# Shaping a nanobody against bacterial phosphoglycolate phosphatase

The surface this nanobody covers on bacterial phosphoglycolate phosphatase is mostly helical, with aromatic rings and small alanines set among charged side chains.

Target sequence: MKYRAVIFDLDGTLLNTLEDLANCMNDVLDRSGFLPHRVEAYKYFVGDGMENLVRRALPEGKRHDEATVAECLAAMRWEYGNRWKERTRPYEGIPQLLDALVKRGIKIAVLSNKPDEFTRKMVAELLPHWTFDPVFGERPPVPRKPDPSGALEIANHLKIPAGDFLYLGDTNTDMQTAVAAHMQAIGVLWGFRGADELLASGAETLIETPMSLLKLLD

Starting nanobody: EVQLVESGGGLVQPGGSLTLSCAASGSNFSEYRIAWYRQAPGKKRELVAEIIGTISKKYMDSVKGRFTISRDNAKNSVYLQMNSLRAEDTAVYYCAANLAGFGGKGEEHWGQGTLVTVSS

Here is the predicted structure of the unmutated complex.
Amino acid sequence: MKYRAVIFDLDGTLLNTLEDLANCMNDVLDRSGFLPHRVEAYKYFVGDGMENLVRRALPEGKRHDEATVAECLAAMRWEYGNRWKERTRPYEGIPQLLDALVKRGIKIAVLSNKPDEFTRKMVAELLPHWTFDPVFGERPPVPRKPDPSGALEIANHLKIPAGDFLYLGDTNTDMQTAVAAHMQAIGVLWGFRGADELLASGAETLIETPMSLLKLLD
Amino acid sequence: EVQLVESGGGLVQPGGSLTLSCAASGSNFSEYRIAWYRQAPGKKRELVAEIIGTISKKYMDSVKGRFTISRDNAKNSVYLQMNSLRAEDTAVYYCAANLAGFGGKGEEHWGQGTLVTVSS
């Protein structure tokens, strides 16, 4: 099989965003009268959109209080909008992988459940040396991952069959998206979730480092 | 486009109270982060309190326990209840609005200010 394109998730795959997301959400929780969480807990809150991050961070009795969710979401968008790059950096090996893919003529794209304007801004500022075509965050009315619509839109845009795509992600949502889009599901082990979850969700291959992806292309 | 009008300023003795109001016109009031700033003559403008939604509130240290910010989205209004006023609270108080959530750094909207004087 000859692969021609790679779709990347953003959080936990290209960019280590965990501390900035956790610090912002913990501040929102504190200002709203709720208890914070350890940074590591946020590995399980991130990946299904910012609204779901908020619901998961709230106390159990408040997760379905729609007024509280809406107010905390607004505050989180404000905090993160001001603080998103305090600690956020690409994972080790990502720049080298992107160089190698571009040199091989392989197309690269981003698909994230993070709001589209954040996604575009973060890619432009933190990964400026590479051209991703396209960069898609959450764009209503296009359904979020694990719905395959965003991934299939990328395939149609690039005019590349879905079967010629590698899909790299660090959560069950990414693996489910890749399977639903009929793309090769590659689970990355440097992100937020572990091997068992990724395999159970449909990962066909697991890789421990970004550069290990190149073995699938050789 | 949001427009902001402050009211409720005046002369008050130390230890007294005032309620400032910020009335907003325009759509989407509930989506805005609203804040009170103050500026005394010859000093930098400083953040006093801010509110996002109705429950996410922040105060400068010197006013905690004395000032309360609140919001009534049905009346498109934000209030600053100021208790136990001190001479150093004398300033022009400004209401400011920014879109909450995304980027916060977009266009800021400001009122024209209301004067609070705390004096014997």

Numbering runs sequentially along each chain, without an antibody scheme. At the start, the binder's CDR2 loop lies against target R31, S32, E71, A74 and A75. Binder R33, I52 and N98 gather around target W78, and CDR3 reaches target E117 and F118. All structures and outcomes here come from computation, and none is measured. Each mutant is compared with the parent sequence, meaning the best design so far.

## R33Q and G53V

Problem: Binder R33 in CDR1 rests against target W78, while G53 in CDR2 grazes target E71. What happens when they become glutamine and valine?

Solution: The mutant scores below the parent sequence, with no reliable binding arrangement. Losing arginine against an aromatic ring may matter, but either substitution could be responsible.

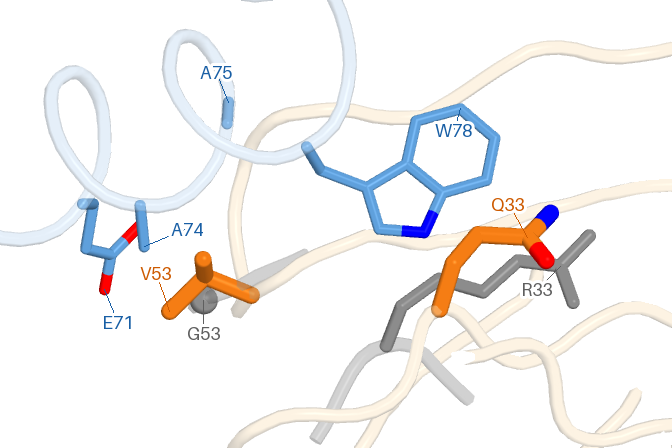
R33Q and G53V near target E71, A74, A75 and W78, with old side chains gray, new ones orange and target residues blue. Dashes in these pictures mark polar contacts in a single prediction; the discussion ignores those that don't recur across predictions.

## F102W

Problem: Binder F102 in CDR3 contacts target E117 and F118. How does the larger tryptophan fare?

Solution: It brings a predicted gain, and F102W is carried forward. W102 keeps target F118 and trades E117 for M50, R77 and P115. The broader ring probably covers more nonpolar surface.

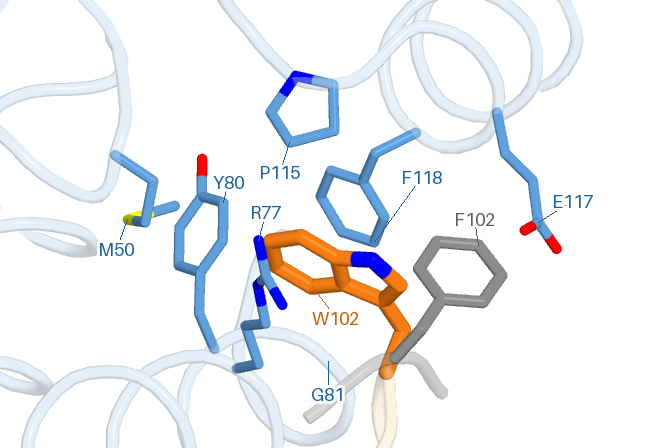
F102W among target M50, R77, P115, E117 and F118.

## T54N and S56R

Problem: In CDR2, T54 hydrogen-bonds to target E71, and S56 lightly brushes target R31, S32 and A75. What do asparagine and arginine do in their places?

Solution: Predicted affinity is far lower, and the binder's placement is uncertain. Asparagine may disturb the hydrogen bonds, or arginine may crowd and repel target R31.

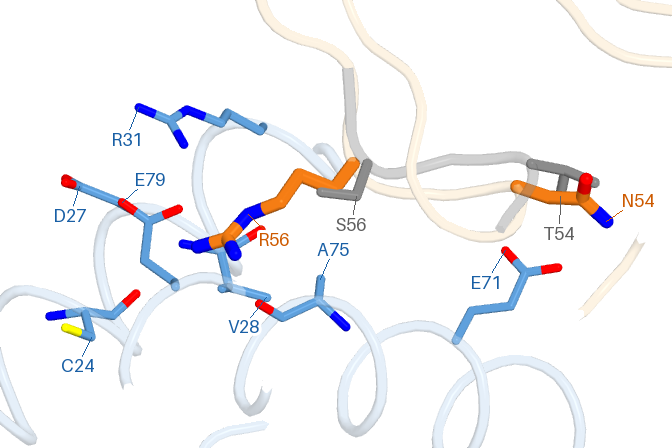
T54N and S56R laid onto the parent's pose, near target R31, E71 and A75.

## T54E and G101W

Problem: Binder T54, the partner of target E71, now becomes glutamate. G101 in CDR3, which skims target R77 and W78, becomes tryptophan. What follows?

Solution: The predicted effect is negative. No dependable complex emerges, so repulsion from target E71 and excess bulk in CDR3 both remain possible causes.

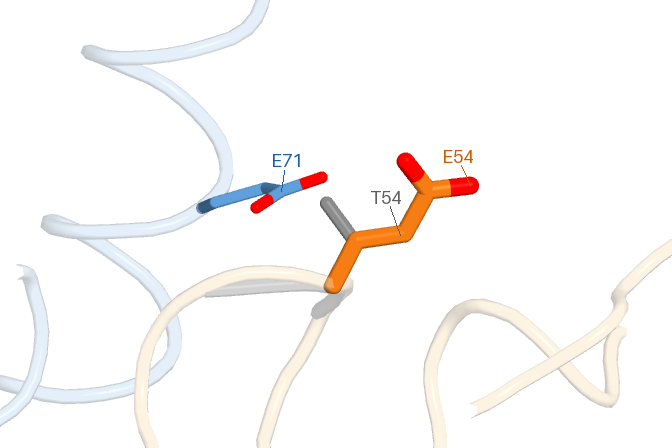
T54E beside target E71.

## I55H

Problem: Binder I55 in CDR2 leans on target S32 and makes a backbone hydrogen bond to E71. Can histidine take its place?

Solution: The substitution is predicted to diminish binding sharply. Its contacts cannot be assigned, but a flat, polar ring may fit poorly where a branched hydrocarbon sits.

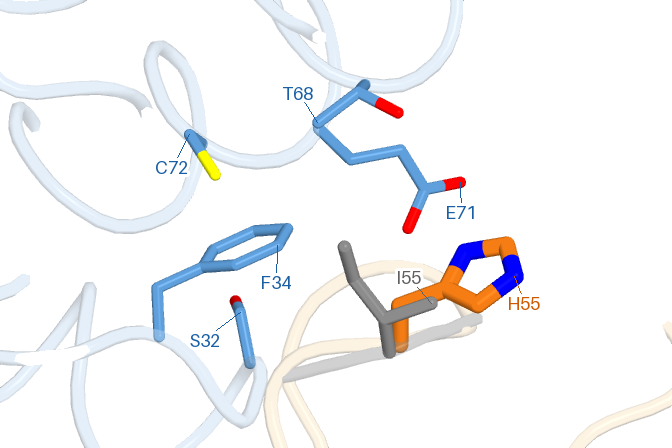
I55H near target S32, F34, T68 and E71.

## N98D

Problem: Binder N98 in CDR3 lies against target W78. Does aspartate, with nearly the same shape, make a difference?

Solution: It causes a large predicted loss and leaves no clear pose. Since size hardly changes, the likely cost is a negative charge beside the ring or the loss of the amide's hydrogen-bond donor.

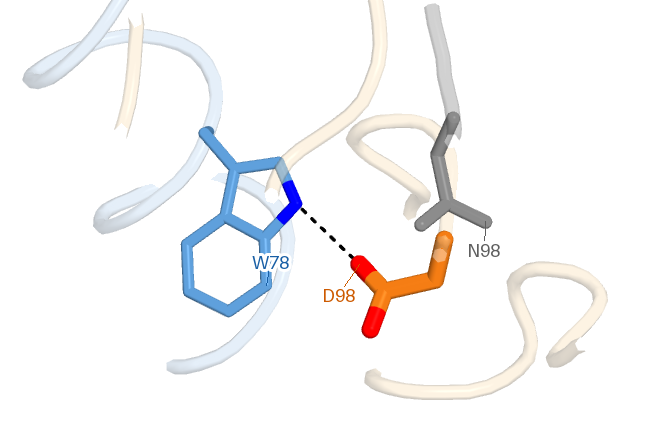
N98D beside target W78.

## G53L

Problem: Binder G53 makes only glancing contact with target E71. What does adding a leucine side chain do?

Solution: Predicted affinity is lower. L53 does settle against target E71 and A74, so the contacts do not explain the result. The loop may need glycine's backbone freedom, which would also fit the earlier mutant containing G53V.

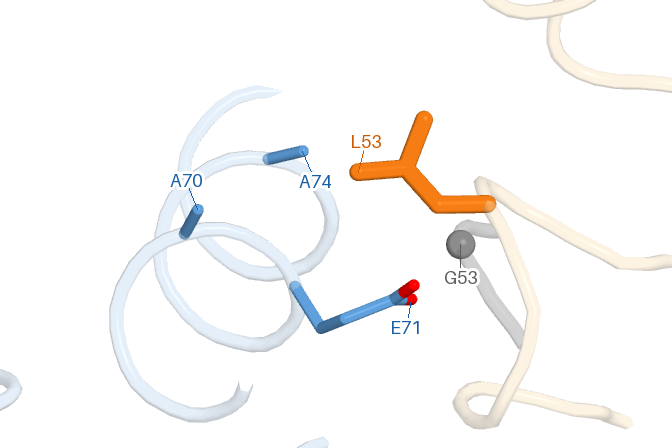
G53L near target A70, E71 and A74.

## I55Y and N98Q

Problem: Binder I55 meets target S32 and E71, and binder N98 meets target W78. How do the longer tyrosine and glutamine compare?

Solution: Together they score far below the parent sequence, and the binder cannot be placed with confidence. Either site may lack room for a larger residue.

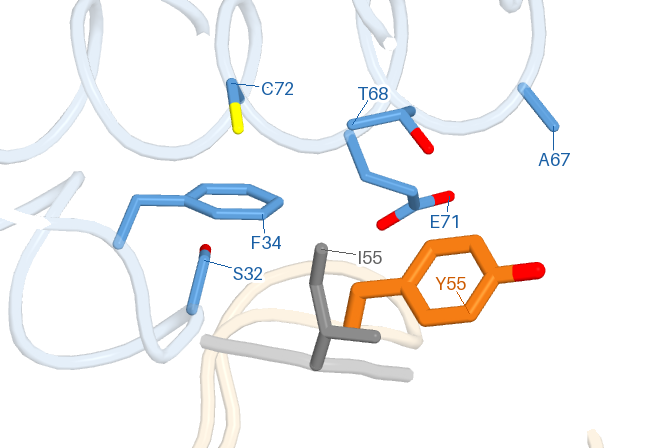
I55Y near target S32, F34, T68 and E71.

## K58D

Problem: Binder K58 in CDR2 touches target R31, putting two positive charges close together. What if aspartate reverses the binder's charge there?

Solution: The predicted effect is strongly negative, with no trustworthy pose. Binder E50 already forms a salt bridge with target R31, and a second acid nearby might upset that pairing.

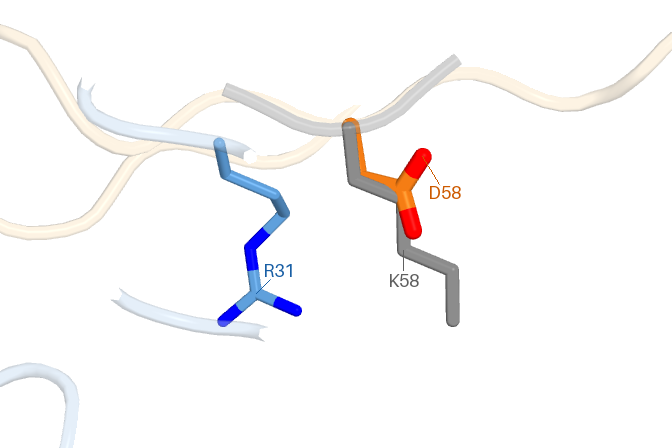
K58D beside target R31.

## S56L

Problem: Binder S56 only just reaches target R31, S32 and A75. How does leucine suit this spot?

Solution: The mutant scores far below the parent sequence, and its placement is unresolved. Serine may occupy a narrow gap, consistent with the mutant containing S56R. Light contact need not mean spare room.

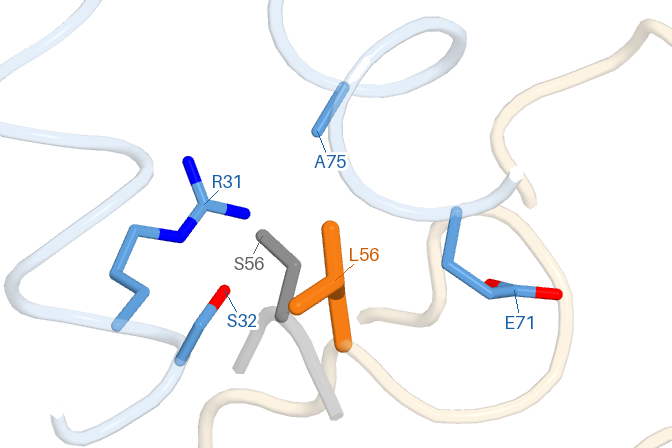
S56L among target R31, S32, E71 and A75.

## K58Q

Problem: Binder K58, with its like charge next to target R31, now becomes neutral glutamine. Which way does the prediction move?

Solution: This is a predicted loss, although Q58 still contacts target R31. Both neutralizing and reversing the charge are costly, so lysine probably contributes something that this one charge pair does not reveal.

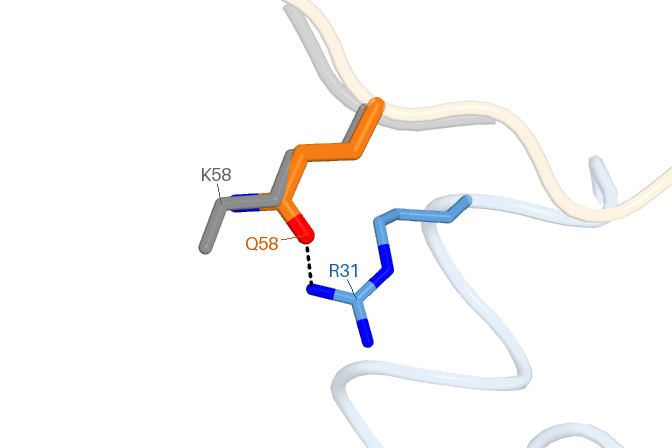
K58Q beside target R31.

## G101S and G103L

Problem: In CDR3, G101 grazes target R77 and W78, while G103 brushes those residues plus G81 and N82. What comes of serine at 101 and leucine at 103?

Solution: The pair is predicted to boost binding greatly, and both substitutions join the parent sequence. S101 only skims target R77 and G81, while L103 lies against target E117 and K121, with a backbone hydrogen bond to K121. Elsewhere, binder A100 gains a backbone hydrogen bond to target R77, and W102 adds target L73 and M76. The loop appears to reseat itself, though neither substitution can be credited alone.

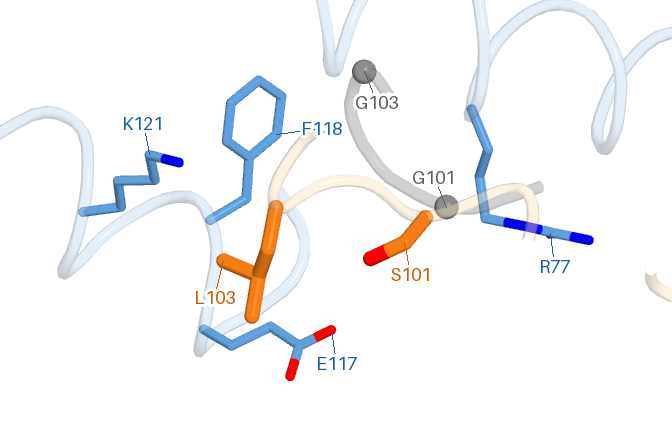
G101S and G103L near target R77, E117, F118 and K121, with the old binder laid onto the new pose.

## S56N and N98H

Problem: Binder S56 sits lightly by target R31, S32 and A75, and binder N98 rests on target W78. What happens with asparagine at 56 and histidine at 98?

Solution: A large predicted loss follows, with no convincing arrangement of the complex. Both side chains grow, so crowding is plausible at either site, but their effects cannot be separated.

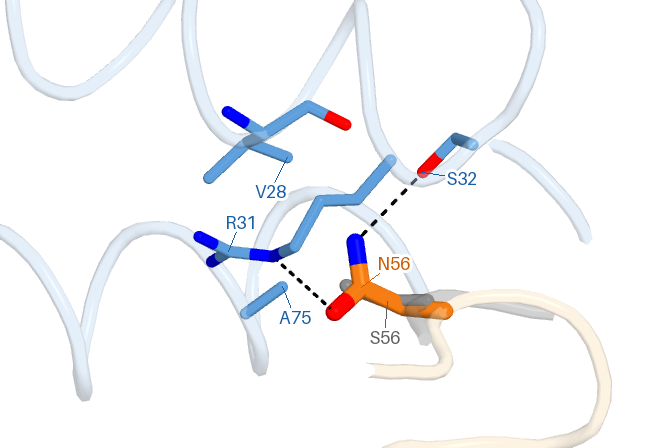
S56N near target V28, R31, S32 and A75.

## L103I

Problem: Binder L103 contacts target E117 and K121 and has a backbone hydrogen bond to the latter. How does its isomer isoleucine fare?

Solution: Predicted affinity is lower. I103 retains target E117 but loses both interactions with K121, perhaps because branching nearer the backbone changes how the residue sits.

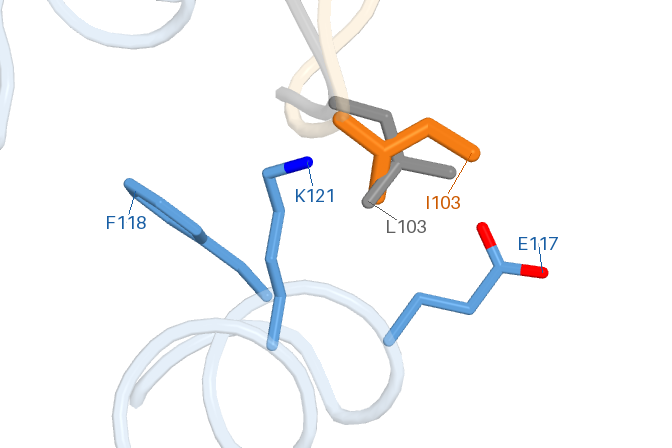
L103I near target E117, F118 and K121.

## A100P

Problem: Binder A100 in CDR3 makes a backbone hydrogen bond to target R77. What does proline do here?

Solution: The predicted effect is positive, and A100P is carried forward. P100 nestles against target R77 and W78 in place of the hydrogen bond, while binder K58 loses its packing against target R31. The ring's added contact, and perhaps a stiffer loop, seem to outweigh those losses.

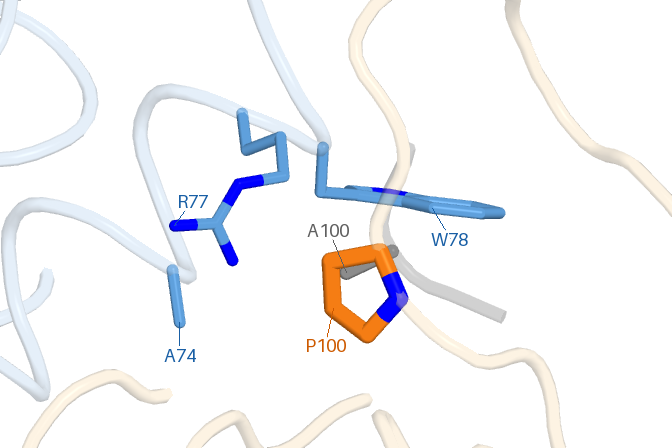
A100P near target A74, R77 and W78.

## K57Y

Problem: The backbone of binder K57 in CDR2 hydrogen-bonds to the backbone of target R31. What follows when its side chain becomes tyrosine?

Solution: The mutant scores far below the parent sequence, and its contacts are uncertain. A backbone bond alone does not explain this, but the bulky ring or the lost charge may shift how CDR2 meets the target.

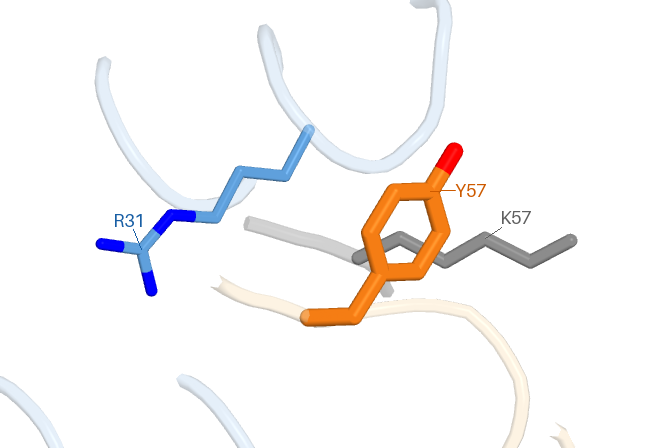
K57Y beside target R31.

## K105N

Problem: Binder K105 in CDR3 lies along target W78 and makes a backbone hydrogen bond to target N82. How does the shorter, neutral asparagine compare?

Solution: It is predicted to diminish binding greatly, leaving no reliable model of the complex. Asparagine probably cannot cover the tryptophan ring as lysine's long chain does, and the positive charge may matter too.

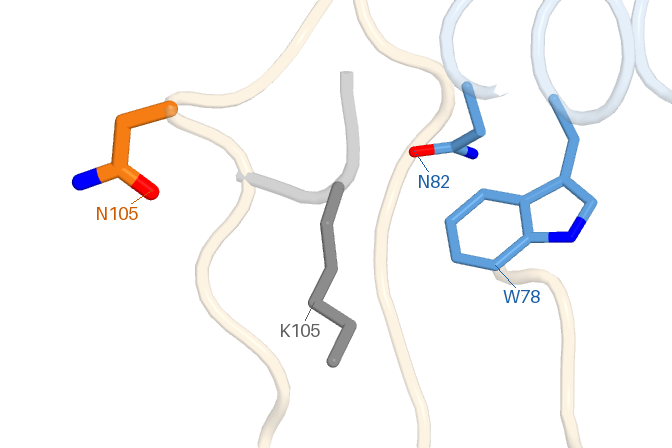
K105N laid onto the parent's pose, near target W78 and N82.

## What this target wants from a binder

The best design carries A100P, G101S, F102W and G103L. It scores far above the starting nanobody, and its interface is predicted with confidence.

Final nanobody: EVQLVESGGGLVQPGGSLTLSCAASGSNFSEYRIAWYRQAPGKKRELVAEIIGTISKKYMDSVKGRFTISRDNAKNSVYLQMNSLRAEDTAVYYCAANLPSWLGKGEEHWGQGTLVTVSS

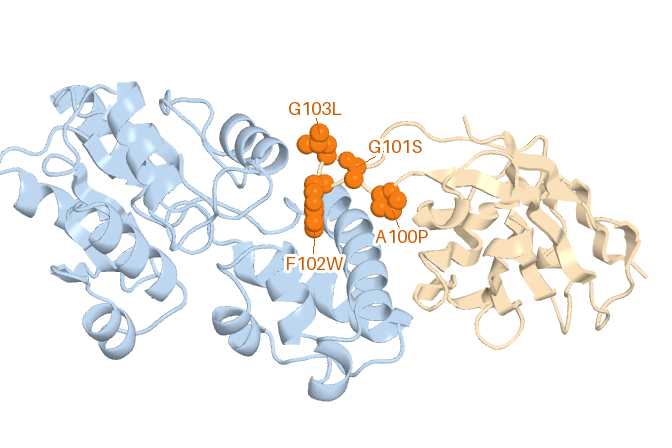
The whole final complex, with the target pale blue, the binder pale orange and the side chains that differ from the start as orange spheres.

The predictions favor a binder that surrounds target W78, here with R33, I52, N98, P100 and K105. They prefer a small neutral amide at 98, proline over alanine at 100, and a long lysine at 105. Further along CDR3, they favor a broad aromatic ring at 102, which meets target M50, L73, M76, R77, Y80, P115 and F118, and serine at 101 together with leucine at 103, which reaches target E117 and K121.

In CDR2, the predictions favor keeping the close fit to target R31 and E71. Binder E50 supplies the salt bridge to R31, S56 and the K57 backbone add hydrogen bonds to it, and T54 and I55 hold E71. The preferred residues are glycine at 53, isoleucine at 55, a small serine at 56, and lysine at 57 and 58. The substitutions to avoid, by these predictions, are added bulk at 53 or 56, aromatic rings at 55 or 57, acids at 58 or 98, isoleucine at 103 and asparagine at 105.